The target is a MoaD/ThiS family protein from Nocardia.

Target sequence: MHTVILPAALRVHADGIPKVQCPGSTLDDVISHLTRQYPGIGSRIISADNTIRRFVNIYVDDEDVRSLNGMSTPLQEGATIIILSAVAGG

Starting antibody Fv, numbered sequentially along each chain: VH: QVQLQQSGSEMARPGASVKLPCKASGDDLDDSYFHWVKQRHGHGPEWIGNIFYGDDTTNYAEKFKNKVTLTVDRSSRTVYMHLSRLTSEDSAVYYCTRVNLFDDYDYWGQGTSLTVSS VL: DILMTQTPLSLPVSLGDQASISCRSSQNLQDSNGHNQLEWYLQRPGQSPKLLIYKASIRLSGVPDRFSGSGSGTDFTLKISRVEAEDLGIYYCFQLVQFPYTFGGGTKLEIK

Computed backbone of the complex, before any changes:
């Protein structure tokens, strides 16, 4: 089980909660589980071609996944996944 | 479907003020930045500033801080750019553009042509 | 302010040619995560600018694969492998790493 920390702007799509527990062996598995549990989250995080959204950054245990394996990034048990969104300067 | 509606043309005299609307349609406005861009005829675009629709946070390029104020009117779903103390150098096309934090696309209005002349 | 210098100012081509447009910035465009916050826009005559590429090299969905972006730090290139008539117009690079955001001066892609 992993902890997914949501940015404030996405919490309205998760019944207002800031953290969600999700299983999975890769980031893709976790995002798929999160999307099934909270419809509308997936499309705001990834595009239809499975690309992380332009202003979305995802960190697994404090490392940006674009510097790792992207959506295929493997997860160790109890990982912390942080989803943030910002335009530059913020 | 996201659309941005701007006025086509505005005319003003030197020294006056003008209020340029950018009316937005579509969902997720509270997660959107609205940027304003100036483009004089025959020149490249120039970023003026932005406003976050969700909380009214603004950022301005320094050269525009004493010229421009950005506001949101949520009741009309309209972002306004207020231009003050107009001169002929303010004559340009002004674009509003909407950028949502959770989307890849920018949406652009067709621009407002402002003419400042005596 | 970050100065964005594009070359060439005008790029005459025949349809089907390869085109290459350069953008240089006065400061590093990598953000704190190492991502190049550099975008490419096309402004066709009479239209507002349209985004083609973000983070220096990522094509926006729906942009043809004949467009490719490359570069890092302060030097960036947009390439068009086979120019089509719809590609004509003025190309702008744009940085969004720090305020104020700034555009390049433009490169006009036009028929010889």
């Amino acid at each position: 089980m992993h902890t997914v920390i949501l940015p404030a702007a996405l919490r309205v799509h998760a019944d207002g909660i800031p953290k969600v527990q999700c299983p999975g062996s890769t980031l893709d598995d976790v995002i798929s589980h999160l999307t099934r549990q909270y419809p509308g989250i997936g499309s705001r995080i990834i595009s239809a071609d499975n690309t992380i959204r332009r202003f979305v950054n995802i960190y697994v245990d404090d490392e940006d996944v674009r510097s790792l394996n992207g959506m295929s990034t493997p997860l160790q048990e109890g990982a912390t996944i942080i989803i943030l969104s910002a335009v530059a300067g913020g | 479907q996201v659309q941005l509606q701007q006025s086509g043309s505005e005319m003003a005299r030197p020294g006056a003020s003008v209020k340029l609307p950018c009316k937005a349609s579509g969902d997720d406005l509270d997660d959107s930045y609205f940027h304003w861009v100036k483009q004089r005829h025959g020149h490249g675009p120039e970023w003026i500033g932005n406003i976050f629709y969700g909380d009214d946070t603004t950022n301005y390029a320094e050269k525009f801080k004493n010229k421009v104020t950005l506001t949101v009117d949520r009741s009309s779903r309209t972002v306004y750019m207020h231009l003050s103390r107009l001169t002929s150098e303010d004559s340009a096309v002004y674009y509003c553009t909407r950028v949502n934090l959770f989307d890849d696309y920018d949406y652009w209005g067709q621009g407002t042509s402002l003419t400042v002349s005596s | 302010d970050i100065l964005m210098t594009q070359t060439p100012l005008s790029l005459p081509v025949s349809l089907g040619d390869q085109a290459s447009i350069s953008c240089r910035s006065s400061q590093n465009l990598q953000d704190s995560n190492g991502h190049n916050q550099l975008e490419w826009y096309l402004q066709r005559p009479g239209q507002s600018p349209k985004l083609l590429i973000y983070k220096a090299s990522i094509r926006l969905s729906g942009v043809p694969d004949r467009f490719s972006g490359s570069g890092s730090g302060t030097d960036f290139t947009l390439k068009i492998s086979r120019v089509e008539a719809e590609d004509l117009g003025i190309y702008y690079c744009f940085q969004l790493v720090q305020f104020p955001y700034t555009f390049g001066g433009g490169t006009k892609l036009e028929i010889k």

All structures and binding outcomes here are computed predictions, with no experiments behind them.

Problem: Would the antibody bind better or worse after heavy-chain L101I/F102I with light-chain Y54M?

Solution: Much worse, by prediction. In the starting design, heavy-chain F102 in CDR-H3 nestles among target A9, L10, R44, V56 and S85, heavy-chain L101 meets target A86, and light-chain framework Y54 lies against target R54. The mutant cannot be placed reliably on the target. Losing aromatic surface may be responsible, but the mutations cannot be judged separately.

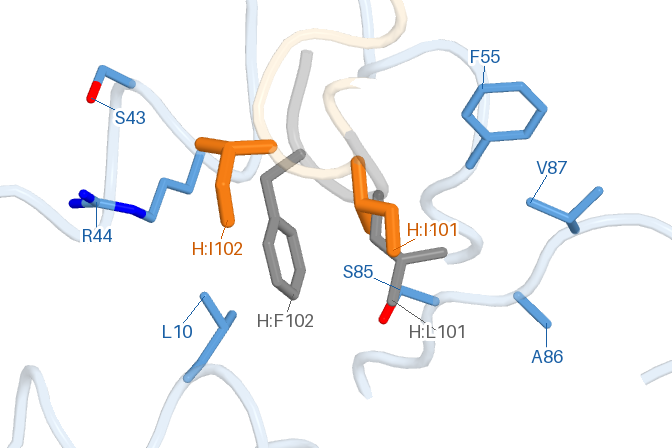
Heavy-chain L101I/F102I laid onto the earlier design's pose near target L10, R44, S85 and A86, with old side chains gray, new ones orange and target residues blue. Here and below, any dashes link polar atoms that lie close in one sampled model; only those that persist from model to model count as bonds in the text.

Problem: Relative to the starting design, is the heavy-chain D31N mutant a tighter or a looser binder?

Solution: Tighter, in the model, so it becomes the best design so far. This CDR-H1 residue loses its negative charge but only grazes target A9 in either form. Heavy-chain L101 shifts from target A86 to S85, while heavy-chain D28 loses its salt bridge to target R44 and light-chain Y101 leaves target V87. These contacts do not explain the gain.

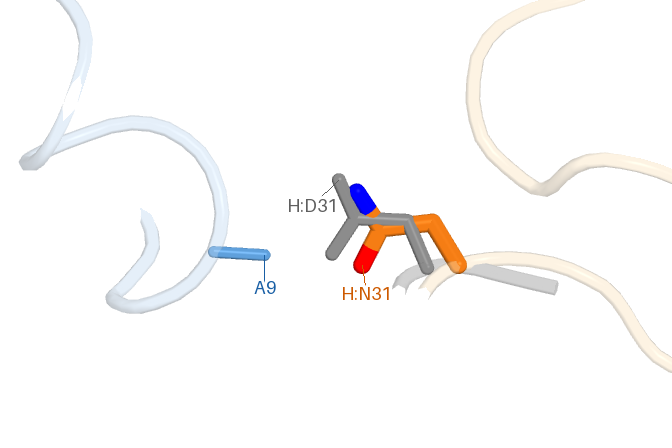
Heavy-chain D31N beside target A9.

Problem: Does heavy-chain V99Y/F102I with light-chain Y101I favor binding or disfavor it?

Solution: It is predicted to disfavor it strongly, and no dependable pose emerges. Heavy-chain V99 had rested against target F55, and light-chain Y101 in CDR-L3 against target A88. Isoleucine again replaces the ring at heavy-chain 102, which casts suspicion on that mutation without isolating it.

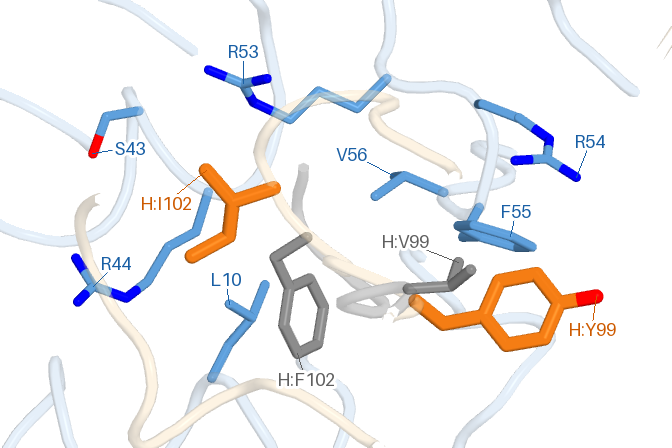
Heavy-chain V99Y/F102I with target L10, R44, F55 and V56.

Problem: Would binding be better or worse after heavy-chain D103Q with light-chain H35R/F99Q?

Solution: Worse, the model suggests. Neutral heavy-chain Q103 gives up aspartate's salt bridge to target R53, and light-chain Q99 loses most of the ring's contact with target G89 and G90. Light-chain R35 turns a hydrogen bond to target D64 into a salt bridge, but brings positive charge close to target R66. The new ion pair apparently cannot cover these costs.

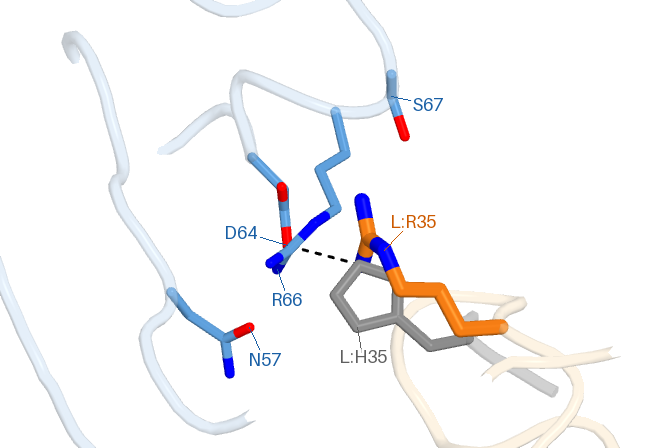
Light-chain H35R among target N57, D64, R66 and S67.

Problem: Compared with the best design so far, is the heavy-chain N31G mutant tighter or looser?

Solution: Much looser, as computed. The faint touch on target A9 disappears, hardly enough to explain such a drop, and the salt bridge from heavy-chain D28 to target R44 even returns. Glycine is also uncharged, so charge removal alone cannot account for asparagine's advantage. Perhaps a side chain here helps shape the loop.

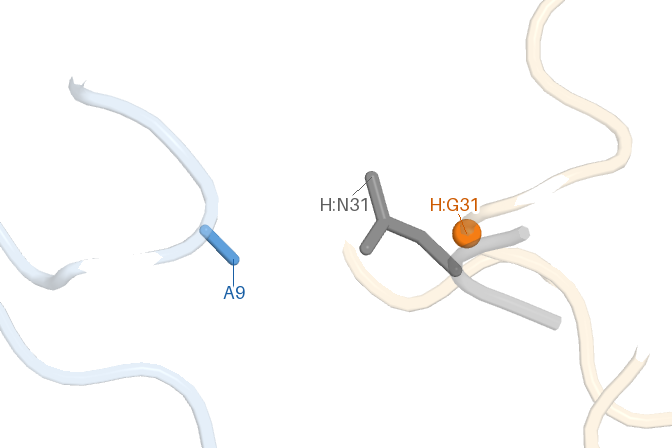
Heavy-chain N31G near target A9.

Problem: Does heavy-chain F102Y favor binding or disfavor it?

Solution: Neither, according to the prediction, and phenylalanine stays. Tyrosine keeps the same neighbors and adds a hydrogen bond to target S85. That bond may merely repay the cost of taking a hydroxyl out of water.

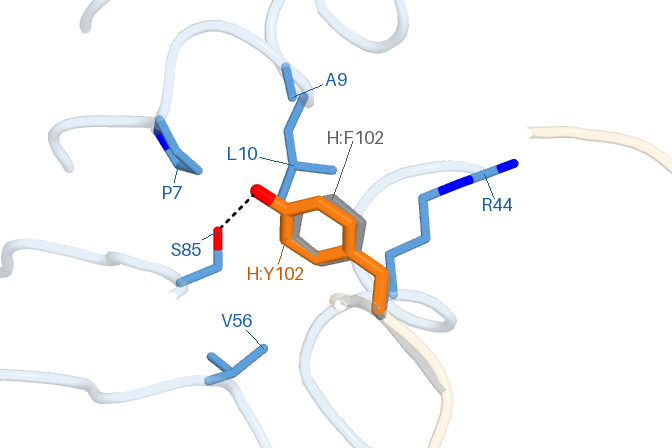
Heavy-chain F102Y among target P7, A9, L10, R44, V56 and S85.

Problem: Would the antibody bind better or worse after heavy-chain F102W with light-chain H35N/F99Y?

Solution: Better, by prediction, and all three mutations join D31N in the best design so far. Tryptophan keeps phenylalanine's contacts and also reaches target P7, I45 and L84. Light-chain N35 gives up histidine's hydrogen bond to target D64 and most of its contact with R66, while light-chain N33 now lies against target D64. Light-chain Y99 still covers target G89 and G90. Fuller filling of a largely hydrophobic pocket is a plausible explanation, though the credit belongs to the set.

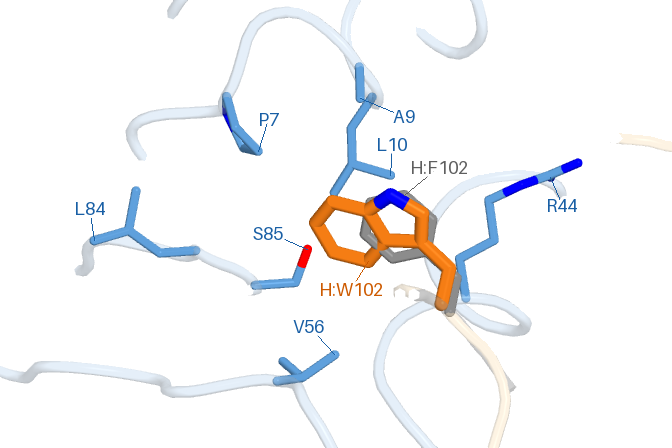
Heavy-chain F102W among target P7, A9, L10, R44, V56, L84 and S85.

Problem: Against the best design so far, is heavy-chain W102F/Y105P with light-chain Y99F a tighter or a looser binder?

Solution: Far looser, in the model. The smaller ring at heavy-chain 102 releases target P7, I45 and L84, though its backbone gains a hydrogen bond to target R53. Light-chain F99 only skims target G89. Heavy-chain Y105 had scarcely met the target, but proline restricts the backbone and may distort CDR-H3: neighboring heavy-chain D104 loses its packing and a backbone hydrogen bond with target R54.

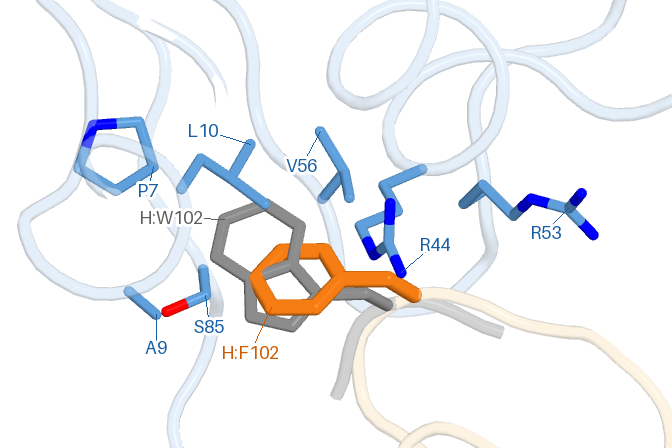
Heavy-chain W102F with target P7, A9, L10, R44, R53, V56 and S85.

Problem: Does light-chain Y101D favor binding or disfavor it?

Solution: It disfavors it, the computation indicates. Tyrosine lies against target V87 and hydrogen-bonds to the backbone of A88, whereas aspartate just brushes G89. Light-chain L96 picks up contacts with target A88 and G89, evidently too little to compensate. A short, charged side chain seems ill suited to this nonpolar tail.

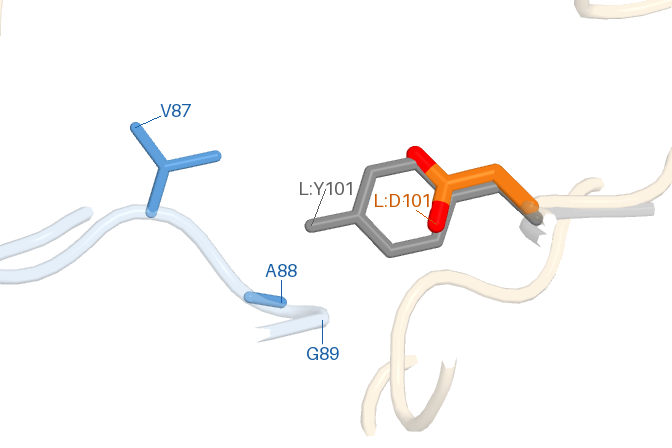
Light-chain Y101D beside target V87, A88 and G89.

Problem: Would binding be better or worse after heavy-chain Y33F with light-chain Q37K/V97L?

Solution: Much worse, as modelled. Heavy-chain F33 still meets target V87, but light-chain K37 loses glutamine's contact with target A88, and light-chain L97 loses the backbone-to-backbone hydrogen bond with target G89. Heavy-chain W102 also slips from target I45 and L84. The tail and the pocket both seem less well held, with no single mutation clearly at fault.

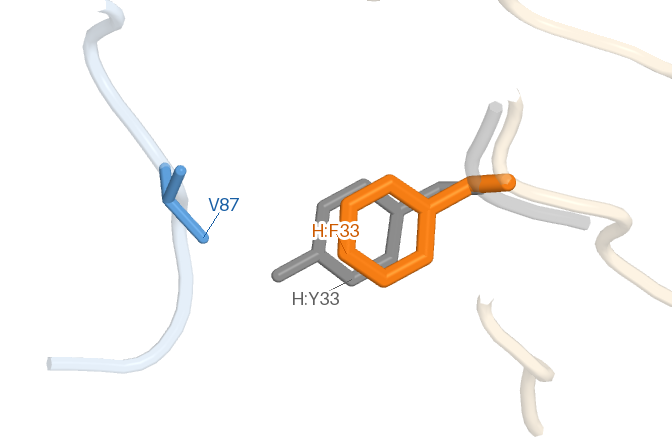
Heavy-chain Y33F beside target V87.

Problem: Relative to the best design so far, is heavy-chain N31D/W102F with light-chain N35H tighter or looser?

Solution: Looser, by prediction. Light-chain H35 regains its hydrogen bond to target D64, and heavy-chain D28 its salt bridge to target R44, but heavy-chain F102 falls short of target P7, I45 and L84. Heavy-chain D31 still only grazes target A9. This is the starting design plus light-chain F99Y, so that mutation alone does not deliver the whole improvement.

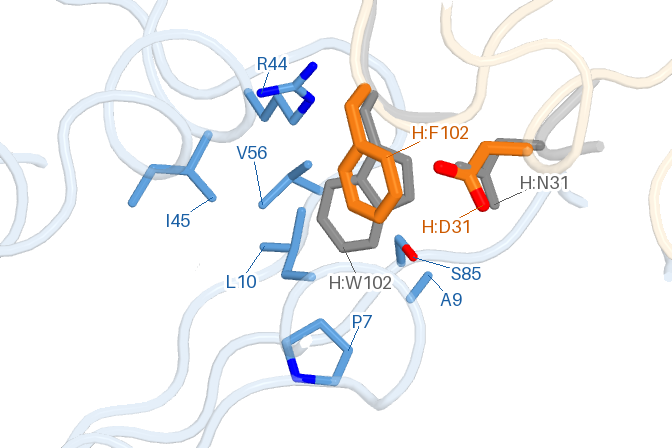
Heavy-chain N31D/W102F with target P7, A9, L10, R44, I45, V56 and S85.

Problem: Does heavy-chain Y33S/D103N with light-chain E39D favor binding or disfavor it?

Solution: It is expected to disfavor it heavily, and the model finds no trustworthy placement. Heavy-chain Y33 had covered target V87, heavy-chain D103 had paired with target R53, and light-chain E39 with target R54. Serine removes the ring, asparagine removes a charge, and the shorter aspartate may not reach its arginine. Any of these could contribute.

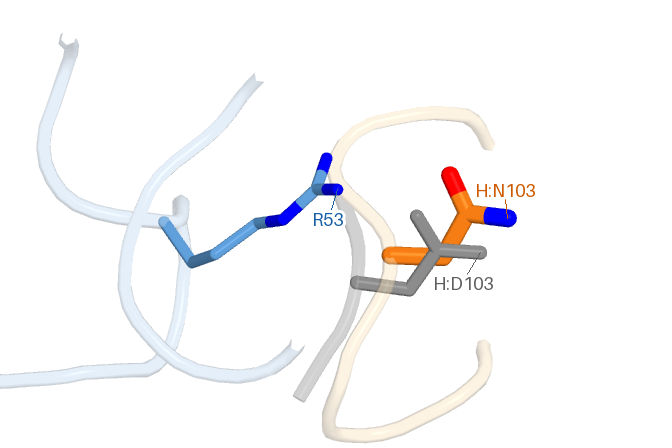
Heavy-chain D103N near target R53.

Problem: Would the antibody bind better or worse after heavy-chain Y33S alone?

Solution: Much worse, the model predicts. Serine hardly reaches target V87. Heavy-chain V99 and L101 take up contact with that valine, while heavy-chain W102 loses target P7, I45 and L84. The tyrosine ring therefore seems both to hold the tail and to help seat CDR-H3.

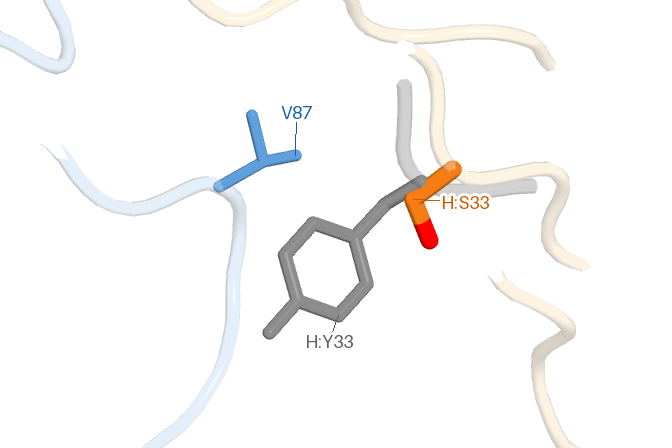
Heavy-chain Y33S beside target V87.

Problem: Compared with the best design so far, is the heavy-chain L101H mutant a tighter or a looser binder?

Solution: Far looser, as computed. Leucine rests against target A86, whereas the flatter, more polar histidine meets V87. Heavy-chain W102 again withdraws from target P7, I45 and L84, suggesting that leucine helps position its neighbor in the pocket.

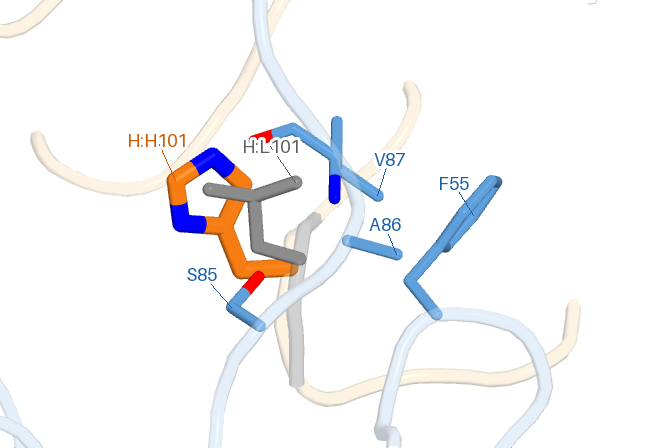
Heavy-chain L101H with target F55, S85, A86 and V87.

Problem: Does heavy-chain N31D/Y33R/D106P favor binding or disfavor it?

Solution: It strongly disfavors it, by prediction. Heavy-chain R33 abandons target V87 and only brushes A88, so a long charged chain seems no substitute for the ring. Heavy-chain positions 31 and 106 remain marginal contacts with target A9 and R54, respectively. Heavy-chain L101 loses target A86 and heavy-chain W102 loses P7 and A9, though the blame cannot be divided among the mutations.

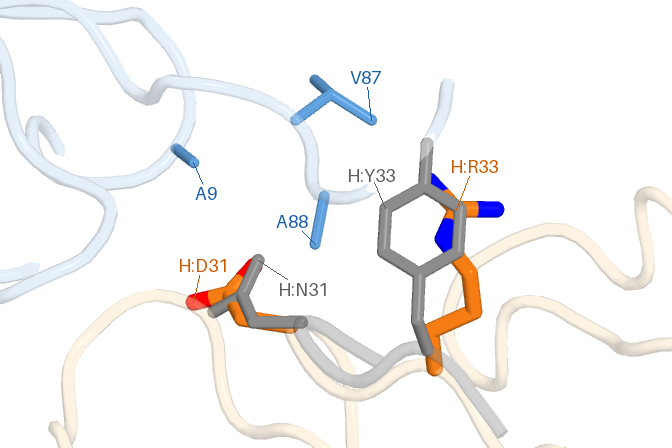
Heavy-chain N31D/Y33R with target A9, V87 and A88.

The best design overall carries heavy-chain D31N/F102W and light-chain H35N/F99Y. It has a confidently modelled interface and is predicted to bind better than the starting design.

Final sequence: VH: QVQLQQSGSEMARPGASVKLPCKASGDDLDNSYFHWVKQRHGHGPEWIGNIFYGDDTTNYAEKFKNKVTLTVDRSSRTVYMHLSRLTSEDSAVYYCTRVNLWDDYDYWGQGTSLTVSS VL: DILMTQTPLSLPVSLGDQASISCRSSQNLQDSNGNNQLEWYLQRPGQSPKLLIYKASIRLSGVPDRFSGSGSGTDFTLKISRVEAEDLGIYYCFQLVQYPYTFGGGTKLEIK

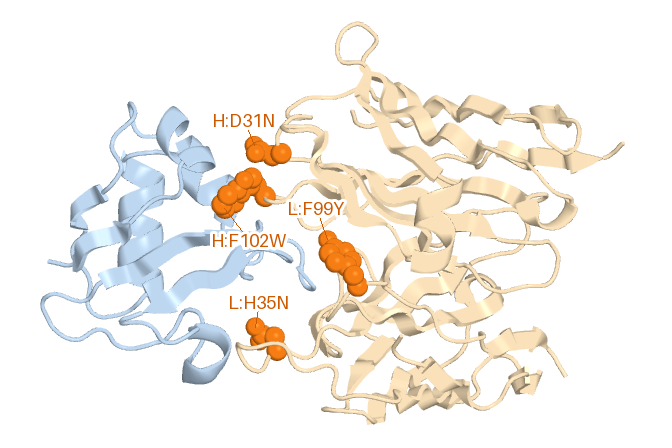
The whole final complex, with the target pale blue, the antibody pale orange and side chains that differ from the start as orange spheres.

For this target, the predictions favor a large aromatic at heavy-chain 102, in the pocket lined by target P7, A9, L10, R44, I45, V56, L84 and S85. Tryptophan reaches the most of it, while tyrosine offers nothing over phenylalanine. Leucine at heavy-chain 101 appears to support that fit. Along the target's tail, V87 to G90, they favor tyrosines at heavy-chain 33 and light-chain 101 and a ring at light-chain 99, alongside light-chain Q37 and the backbone hydrogen bond from light-chain V97.

The favored design also meets target R53 and R54 with acidic side chains at heavy-chain 103 and 104 and light-chain 39, though none is tested alone. At the edge, asparagine is preferred at heavy-chain 31, for reasons the contacts leave unclear.

The predictions argue against small or charged replacements for the tyrosines along the tail, histidine at heavy-chain 101 and glycine at heavy-chain 31. Isoleucine at heavy-chain 102, proline at heavy-chain 105 or 106 and arginine at light-chain 35 are also suspect, although they appear only in combinations. An added hydrogen bond or salt bridge is no guarantee of better predicted binding, especially when the pocket or the tail loses its packing.